# A nanobody against the flagellar secretion chaperone FliS

Target, FliS from Gammaproteobacteria: MTNSGSSAMHEYQQVNLRHVVEGATPHRLVQLMMERVLAKIAIARGHMERQAIAEKGKHIGDAISIINGLQVSLNHKANSELCGNFDALYDYMARRLLEGNLRDDDSMLLEVADLMRQVKEAWDAIGDEVATAQPAAVTA

Starting nanobody, numbered sequentially like the target: EVQLVESGGGQVETGGSLRLSCQASGSSGKLALSAWFRQRPGKEREFVATILLLLGTSTYGSSVKGRFTISRDNAKSTVYLQMNSLKPEDTAVYYCYAHYGRYESWGQGTQVTVSS

Structure prediction before any mutation:
Amino acid sequence: MTNSGSSAMHEYQQVNLRHVVEGATPHRLVQLMMERVLAKIAIARGHMERQAIAEKGKHIGDAISIINGLQVSLNHKANSELCGNFDALYDYMARRLLEGNLRDDDSMLLEVADLMRQVKEAWDAIGDEVATAQPAAVTA
Amino acid sequence: EVQLVESGGGQVETGGSLRLSCQASGSSGKLALSAWFRQRPGKEREFVATILLLLGTSTYGSSVKGRFTISRDNAKSTVYLQMNSLKPEDTAVYYCYAHYGRYESWGQGTQVTVSS
Repeated sequence: MTNSGSSAMHEYQQVNLRHVVEGATPHRLVQLMMERVLAKIAIARGHMERQAIAEKGKHIGDAISIINGLQVSLNHKANSELCGNFDALYDYMARRLLEGNLRDDDSMLLEVADLMRQVKEAWDAIGDEVATAQPAAVTA
Repeated sequence: EVQLVESGGGQVETGGSLRLSCQASGSSGKLALSAWFRQRPGKEREFVATILLLLGTSTYGSSVKGRFTISRDNAKSTVYLQMNSLKPEDTAVYYCYAHYGRYESWGQGTQVTVSS
């Protein structure tokens, strides 16, 4: 029996479960969640093109759930302006995905994907700086 | 609550330019995102451009990319939409939008008419 096809997913799940214990990976966890949102949007757009309504809705729903996870990951006790901005951006993105799904509107899915790419680029740049100079990343 | 007031709409020839302004005021929390939307005749309101205020980065709808530029003057709490190479299909009511916390605010809209 081979399980190589699911090994990366199992490791991702283990990192997620150990996030509190190993604090050292919160930056990478956020990167993975952002990548997953982008992947789910791309899949949903493919299903929208094929008019596979149920499959489209499933993957948009998954993307919204991951965005909600990003919101929950934010440090609610921090007074940082950064956390407040990310929370508001994630709220906007989730609203737009929901509306885009209901209206069957590809341009709204593209809008959110572009926003998430911009946020992810900024997050990735912080990770490089953390790897060289900073002790810990702020969870987004 | 954030209040938004648009200005700069009007009538212009095909190929012309207009600059829309949106002044924000109010005592609510910090804005995360400002945007312009438009509603063309007989169509649903659609996304035109956004600016992420923390990052300063922008996103554009495919039909306006390369022709429109969104920008912000932080000192004046004003967001602009520079519209160049205007086409008749850009004729619409343009709405300013702001998102902050779990709230959103809309302006009342300004008419842009592009004559052929």

All structures and binding effects here are computed, not measured.

## The CDR2 loop

In round 1, grafting T57R+S58Y onto the starting nanobody greatly loosens its predicted grip on the target. Binder T57 packs against target Q118 and hydrogen-bonds to it, while S58 bonds to the same glutamine through its backbone. The variant has no reliable binding pose. Long or bulky side chains may crowd this close approach, though neither mutation is tested alone.

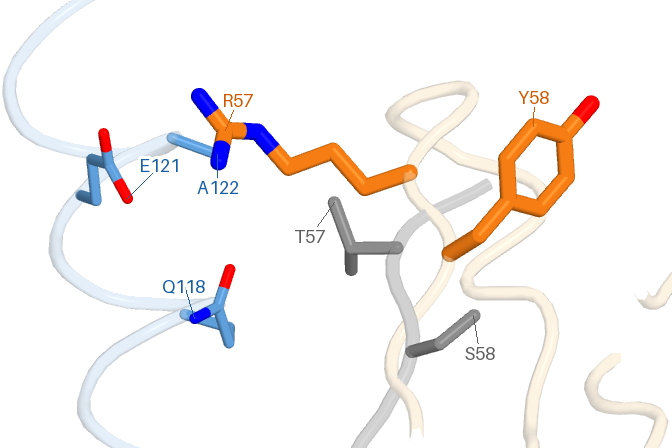
T57R+S58Y near target Q118, E121 and A122, with old side chains gray, new ones orange and target residues blue. In every panel, a dashed line is a polar contact in that particular model; the description keeps to bonds found in a majority of the models.

With L52I in round 2, the binder is expected to bind much more tightly. The leucine rests on target L89 and L115. Isoleucine keeps those contacts and adds target Q118, and binder L33 now reaches target L115 too. The two side chains are equally large and nonpolar, so the gain probably comes from shape: branching nearer the backbone seems to suit this hydrophobic patch. L52I is carried forward.

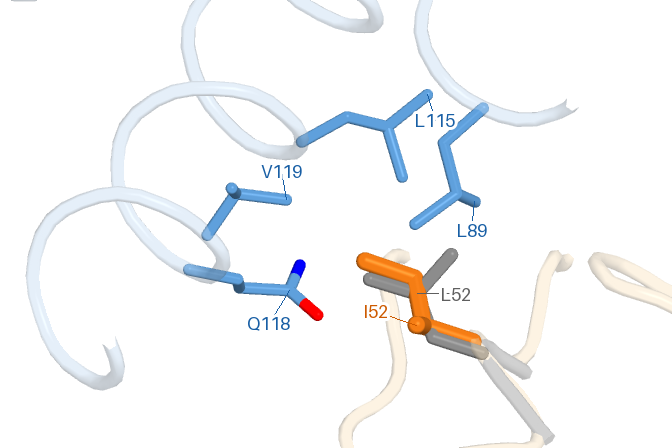
L52I beside target L89, L115, Q118 and V119.

In round 3, T59L sharply reduces predicted engagement of the target. Binder T59 lies against target D114 and hydrogen-bonds to both D114 and Q118. Leucine has no hydroxyl to offer these polar partners, a likely reason why no convincing complex emerges. The threonine stays.

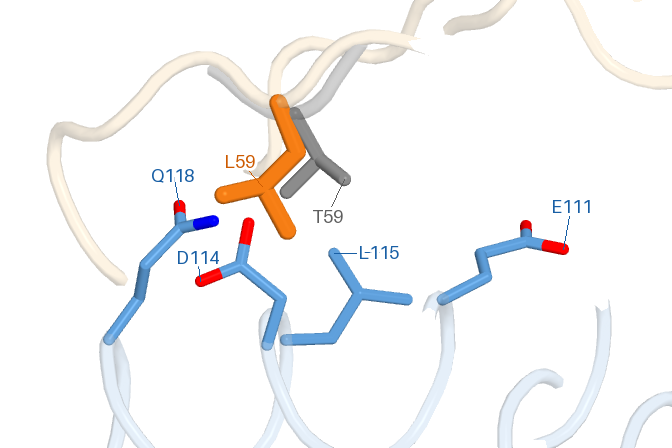
T59L, laid onto the earlier design's pose, near target E111, D114, L115 and Q118.

Round 4 looks at S34M+L55F, which improves predicted binding. Binder position 34 makes no steady target contact as either serine or methionine. At position 55, leucine touches target A122, whereas phenylalanine also covers target F86 and V119. The larger ring plausibly buries more nonpolar surface, but an indirect contribution from M34 cannot be excluded. Both mutations join the best design so far.

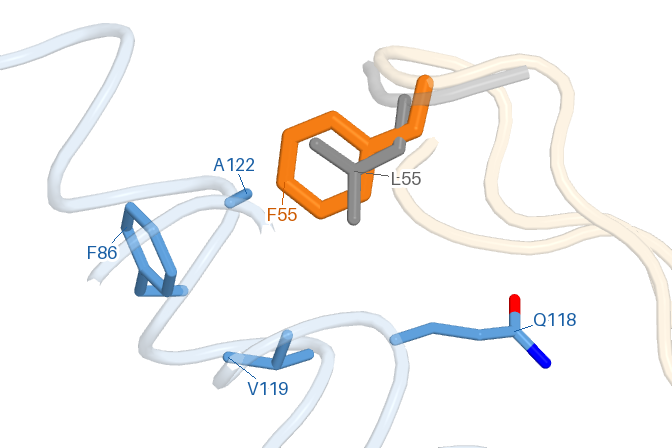
L55F beside target F86, Q118, V119 and A122.

## CDR3 and the edges of the interface

In round 5, K30Q+T59V+Y97W+Y103D, placed in the best design so far, appears strongly unfavorable to predicted binding. Binder K30 and Y103 only graze target E81 and R95, respectively, and Y97 sits against target Y92. T59 now touches target E111 alongside its bonds to D114 and Q118. The variant cannot be placed reliably. Valine mimics threonine's shape without its hydroxyl, so the loss fits round 3, although the other mutations may share the blame. None is kept.

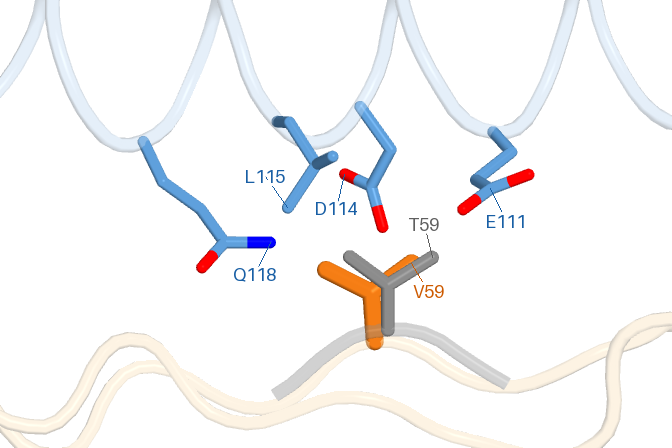
T59V, laid onto the earlier design's pose, near target E111, D114, L115 and Q118.

Grafting H99Y onto the best design so far in round 6 greatly loosens its modelled grip. Binder H99 nestles among target A88, Y92 and R95, hydrogen-bonding to D91 and to the backbone of A88. Tyrosine keeps the packing and the D91 bond and adds a bond to R95, but gives up the backbone bond.

Elsewhere, binder A32 gains contact with target A88 and binder R102 forms a salt bridge with target D91, while binder T59 loses its contact with target E111 and its bond to Q118. The longer side chain may shift the whole nanobody, showing that new contacts need not mean a better fit. Histidine stays.

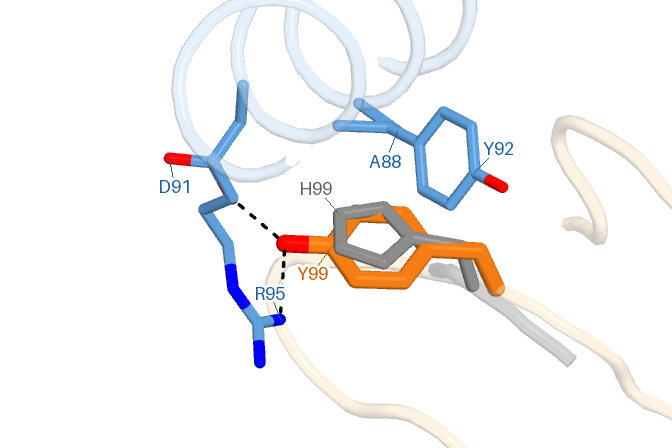
H99Y among target A88, D91, Y92 and R95.

With L31I+L54M+S58T+Y103S in round 7, the binder is expected to bind more tightly. The clearest change is at binder position 54, where leucine touches target N85 and the longer, flexible methionine extends to E81 and L82 as well. Binder T58 preserves the backbone bond to target Q118, while positions 31 and 103 still just brush target N85 and R95. Binder A32 gains contact with target N85, and F55 loses target V119. Methionine's reach is a plausible explanation, but it is not isolated. All four mutations are carried forward.

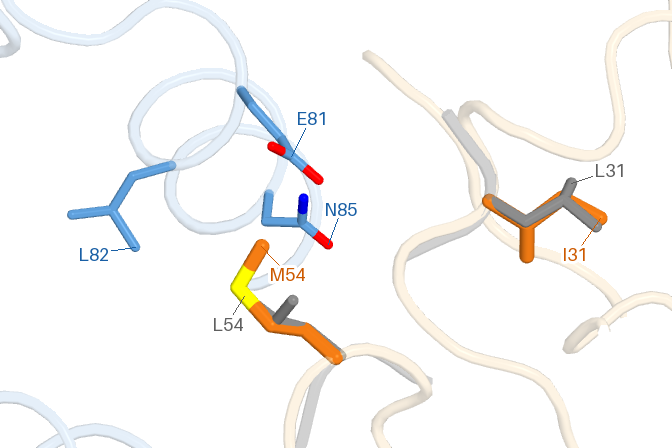
L54M and L31I near target E81, L82 and N85.

## CDR1 and the neighboring loops

In round 8, L33R+G101F makes predicted engagement of the target fall steeply. Binder L33 sits against target L89, Y92 and L115, whereas G101 only skims target A88 and D91. No dependable pose is found for the variant. Arginine would bring a charge into a nonpolar patch, and phenylalanine could restrict a flexible loop. Either might be responsible, and both are dropped.

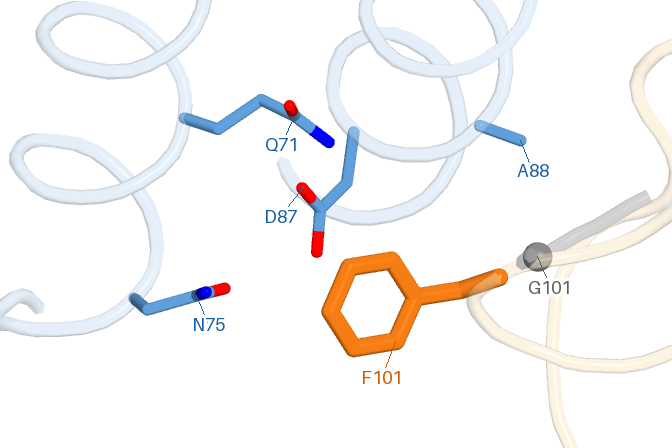
G101F near target Q71, N75, D87 and A88.

Round 9 examines L33Q alone, which severely impairs predicted binding. Leucine's packing on target L89, Y92 and L115 gives way to a complex with no trustworthy pose. This single mutation shows that binder position 33 matters in its own right, probably because a polar amide is a poor substitute for hydrocarbon on this surface. Leucine is retained.

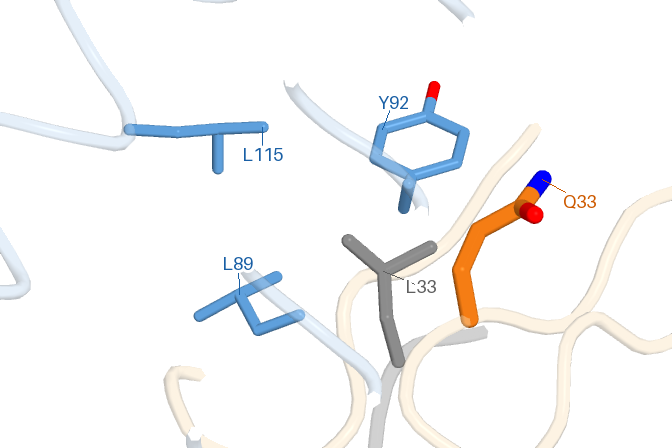
L33Q beside target L89, Y92 and L115.

In round 10, L33K+E104K seems highly unfavorable to binding in the prediction. Lysine at binder position 33 would place a charge against the same hydrophobic patch. E104K turns the binder's salt-bridge partner for target R95 into a like charge. The pose becomes uncertain, and with both changes chemically suspect, their effects cannot be separated. Neither is kept.

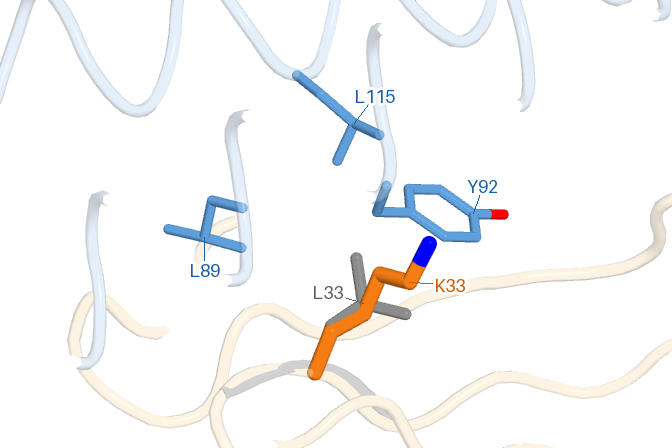
L33K, laid onto the earlier design's pose, near target L89, Y92 and L115.

Grafting F55Y+G101R onto the best design so far in round 11 loosens its predicted grip. Binder F55 contacts target F86 and A122, but tyrosine holds only A122. Binder R101 forms a salt bridge with target D87 that glycine could not, while binder M54 loses target E81. The added hydroxyl may suit the nonpolar site poorly, or arginine may carry a cost of its own. The new salt bridge does not rescue the pair, which is set aside.

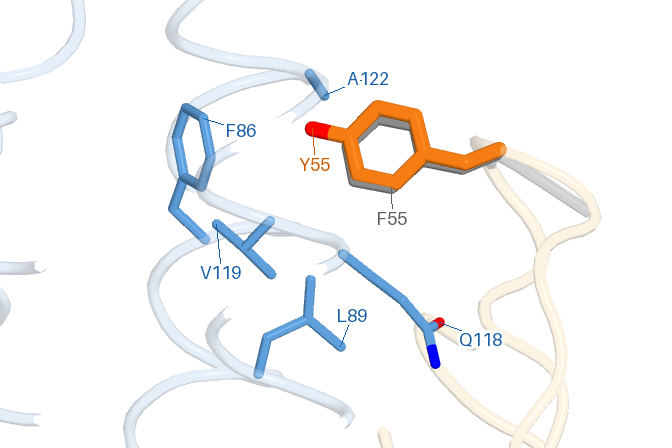
F55Y near target F86, L89, Q118, V119 and A122.

With L33I+R102G in round 12, the binder is expected to bind far less tightly. Binder R102 forms a salt bridge with target D87, lies against D91 and bonds through its backbone to R95. Glycine removes that side chain, and the variant finds no reliable pose. Isoleucine may also fit the patch under position 33 less well than leucine, but this pair cannot settle that. Both are discarded.

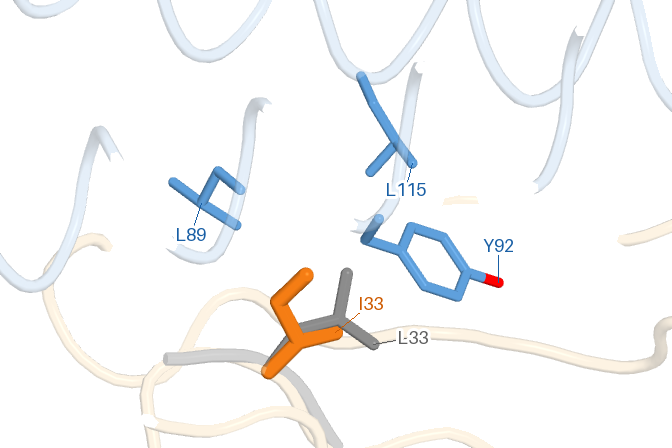
L33I, laid onto the earlier design's pose, near target L89, Y92 and L115.

In round 13, L33Q+R102F greatly weakens modelled engagement, again leaving no credible pose. Phenylalanine cannot replace the binder arginine's charge pairing with target D87. However, L33Q is very damaging by itself, so this says little about position 102. The best design so far is unchanged.

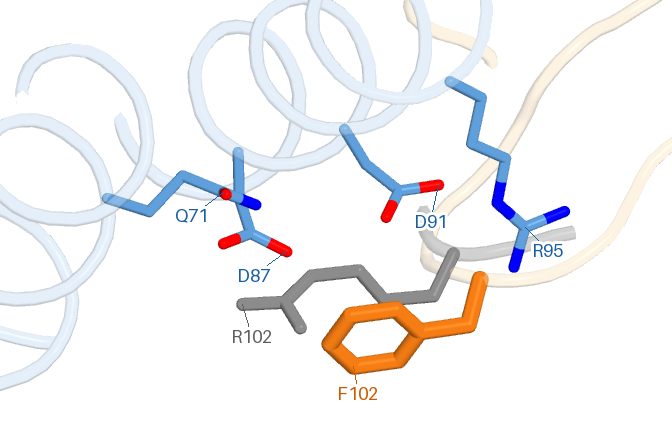
R102F near target Q71, D87, D91 and R95.

Round 14 looks at L33P+T57H+Y97W+Y100F, which badly impairs predicted binding. The mutations affect the binder's packing on the target leucine patch at position 33, its bond to target Q118 at 57, and its contact with target Y92 at 97. Binder Y100 only grazes target A88. Proline could also distort CDR1, but without a dependable pose the cause stays open. All four are dropped.

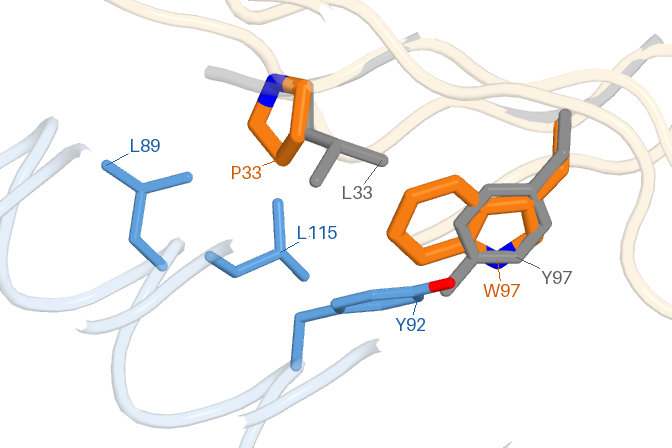
L33P and Y97W, laid onto the earlier design's pose, near target L89, Y92 and L115.

In round 15, L33M+Y97F appears strongly unfavorable to predicted binding. Binder M33 keeps target L89 and Y92 but loses L115, while F97 still rests on target Y92. Binder A32 and E44 lose their contacts with target N85 and R103, respectively, and binder E104 loses its salt bridge with target R95. These scattered losses suggest that even conservative substitutions can change how the nanobody sits, though either could be the cause. Neither is adopted.

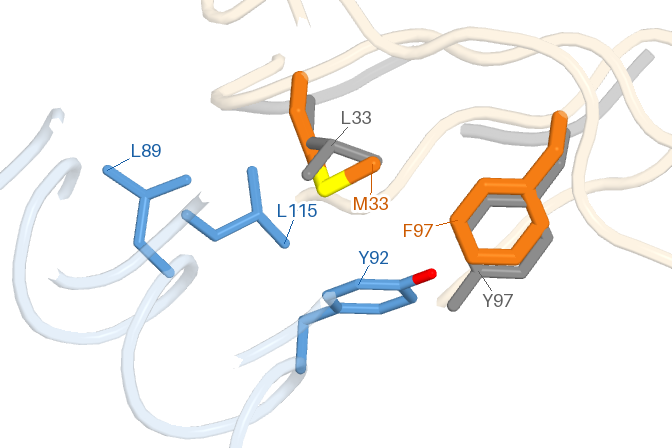
L33M and Y97F beside target L89, Y92 and L115.

Grafting L33V+T50Y onto the best design so far in round 16 greatly loosens its computed grip. Binder T50 lies at the fringe of contact with target Y92, E111 and L115. Tyrosine may be too large for that gap, while valine may be too short to reproduce L33's packing. The variant has no convincing pose to distinguish these ideas and is not kept.

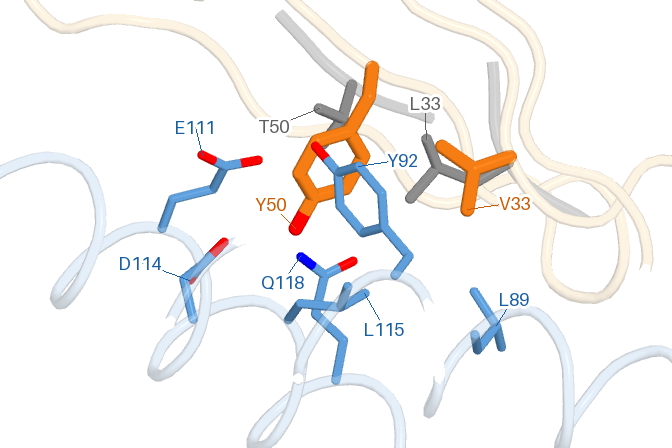
T50Y and L33V near target L89, Y92, E111, D114, L115 and Q118.

## The whole interface

The best design overall comes from round 7. It carries L31I+S34M+L52I+L54M+L55F+S58T+Y103S, has a confidently modelled interface and is predicted to bind much better than the start.

Final nanobody: EVQLVESGGGQVETGGSLRLSCQASGSSGKIALMAWFRQRPGKEREFVATIILMFGTTTYGSSVKGRFTISRDNAKSTVYLQMNSLKPEDTAVYYCYAHYGRSESWGQGTQVTVSS

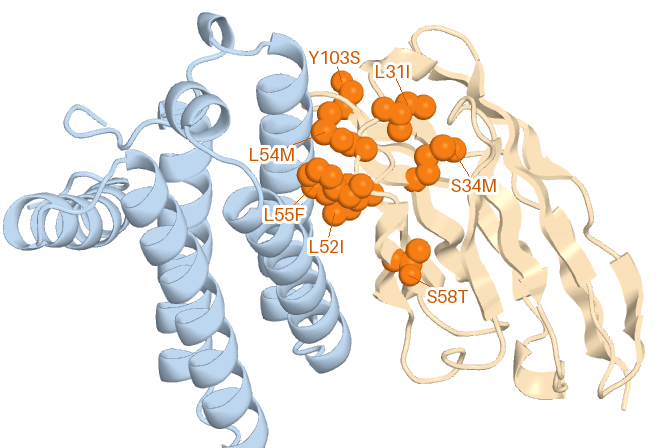
The final complex, with the target pale blue, the binder pale orange and side chains that differ from the start as orange spheres.

The predictions favor closely fitted nonpolar side chains on the helical face of FliS. Binder L33 covers target L89, Y92 and L115, with I52 sharing the leucines. Binder F55 on target F86 and A122, and M54 along target E81, L82 and N85, extend this packing, though both arrived with other mutations.

Around that patch, the predictions favor compact hydrogen-bonding residues: binder T57, T59 and the backbone of T58 at target Q118, with T59 also bonding to D114, and binder H99 at target D91 and the A88 backbone. Binder R102 and E104 complement the charges of target D87 and R95, and binder Y97 rests on target Y92, but none is tested alone. The binder framework adds F37 on target R96, F47 on target E111, and E44 and R45 at target R103.

The changes the predictions most clearly advise against are a polar residue at binder position 33, a nonpolar replacement for T59, and enlarging H99 to tyrosine. Even nonpolar replacements for L33 fare poorly in the combinations tried, so shape probably matters here alongside hydrophobicity.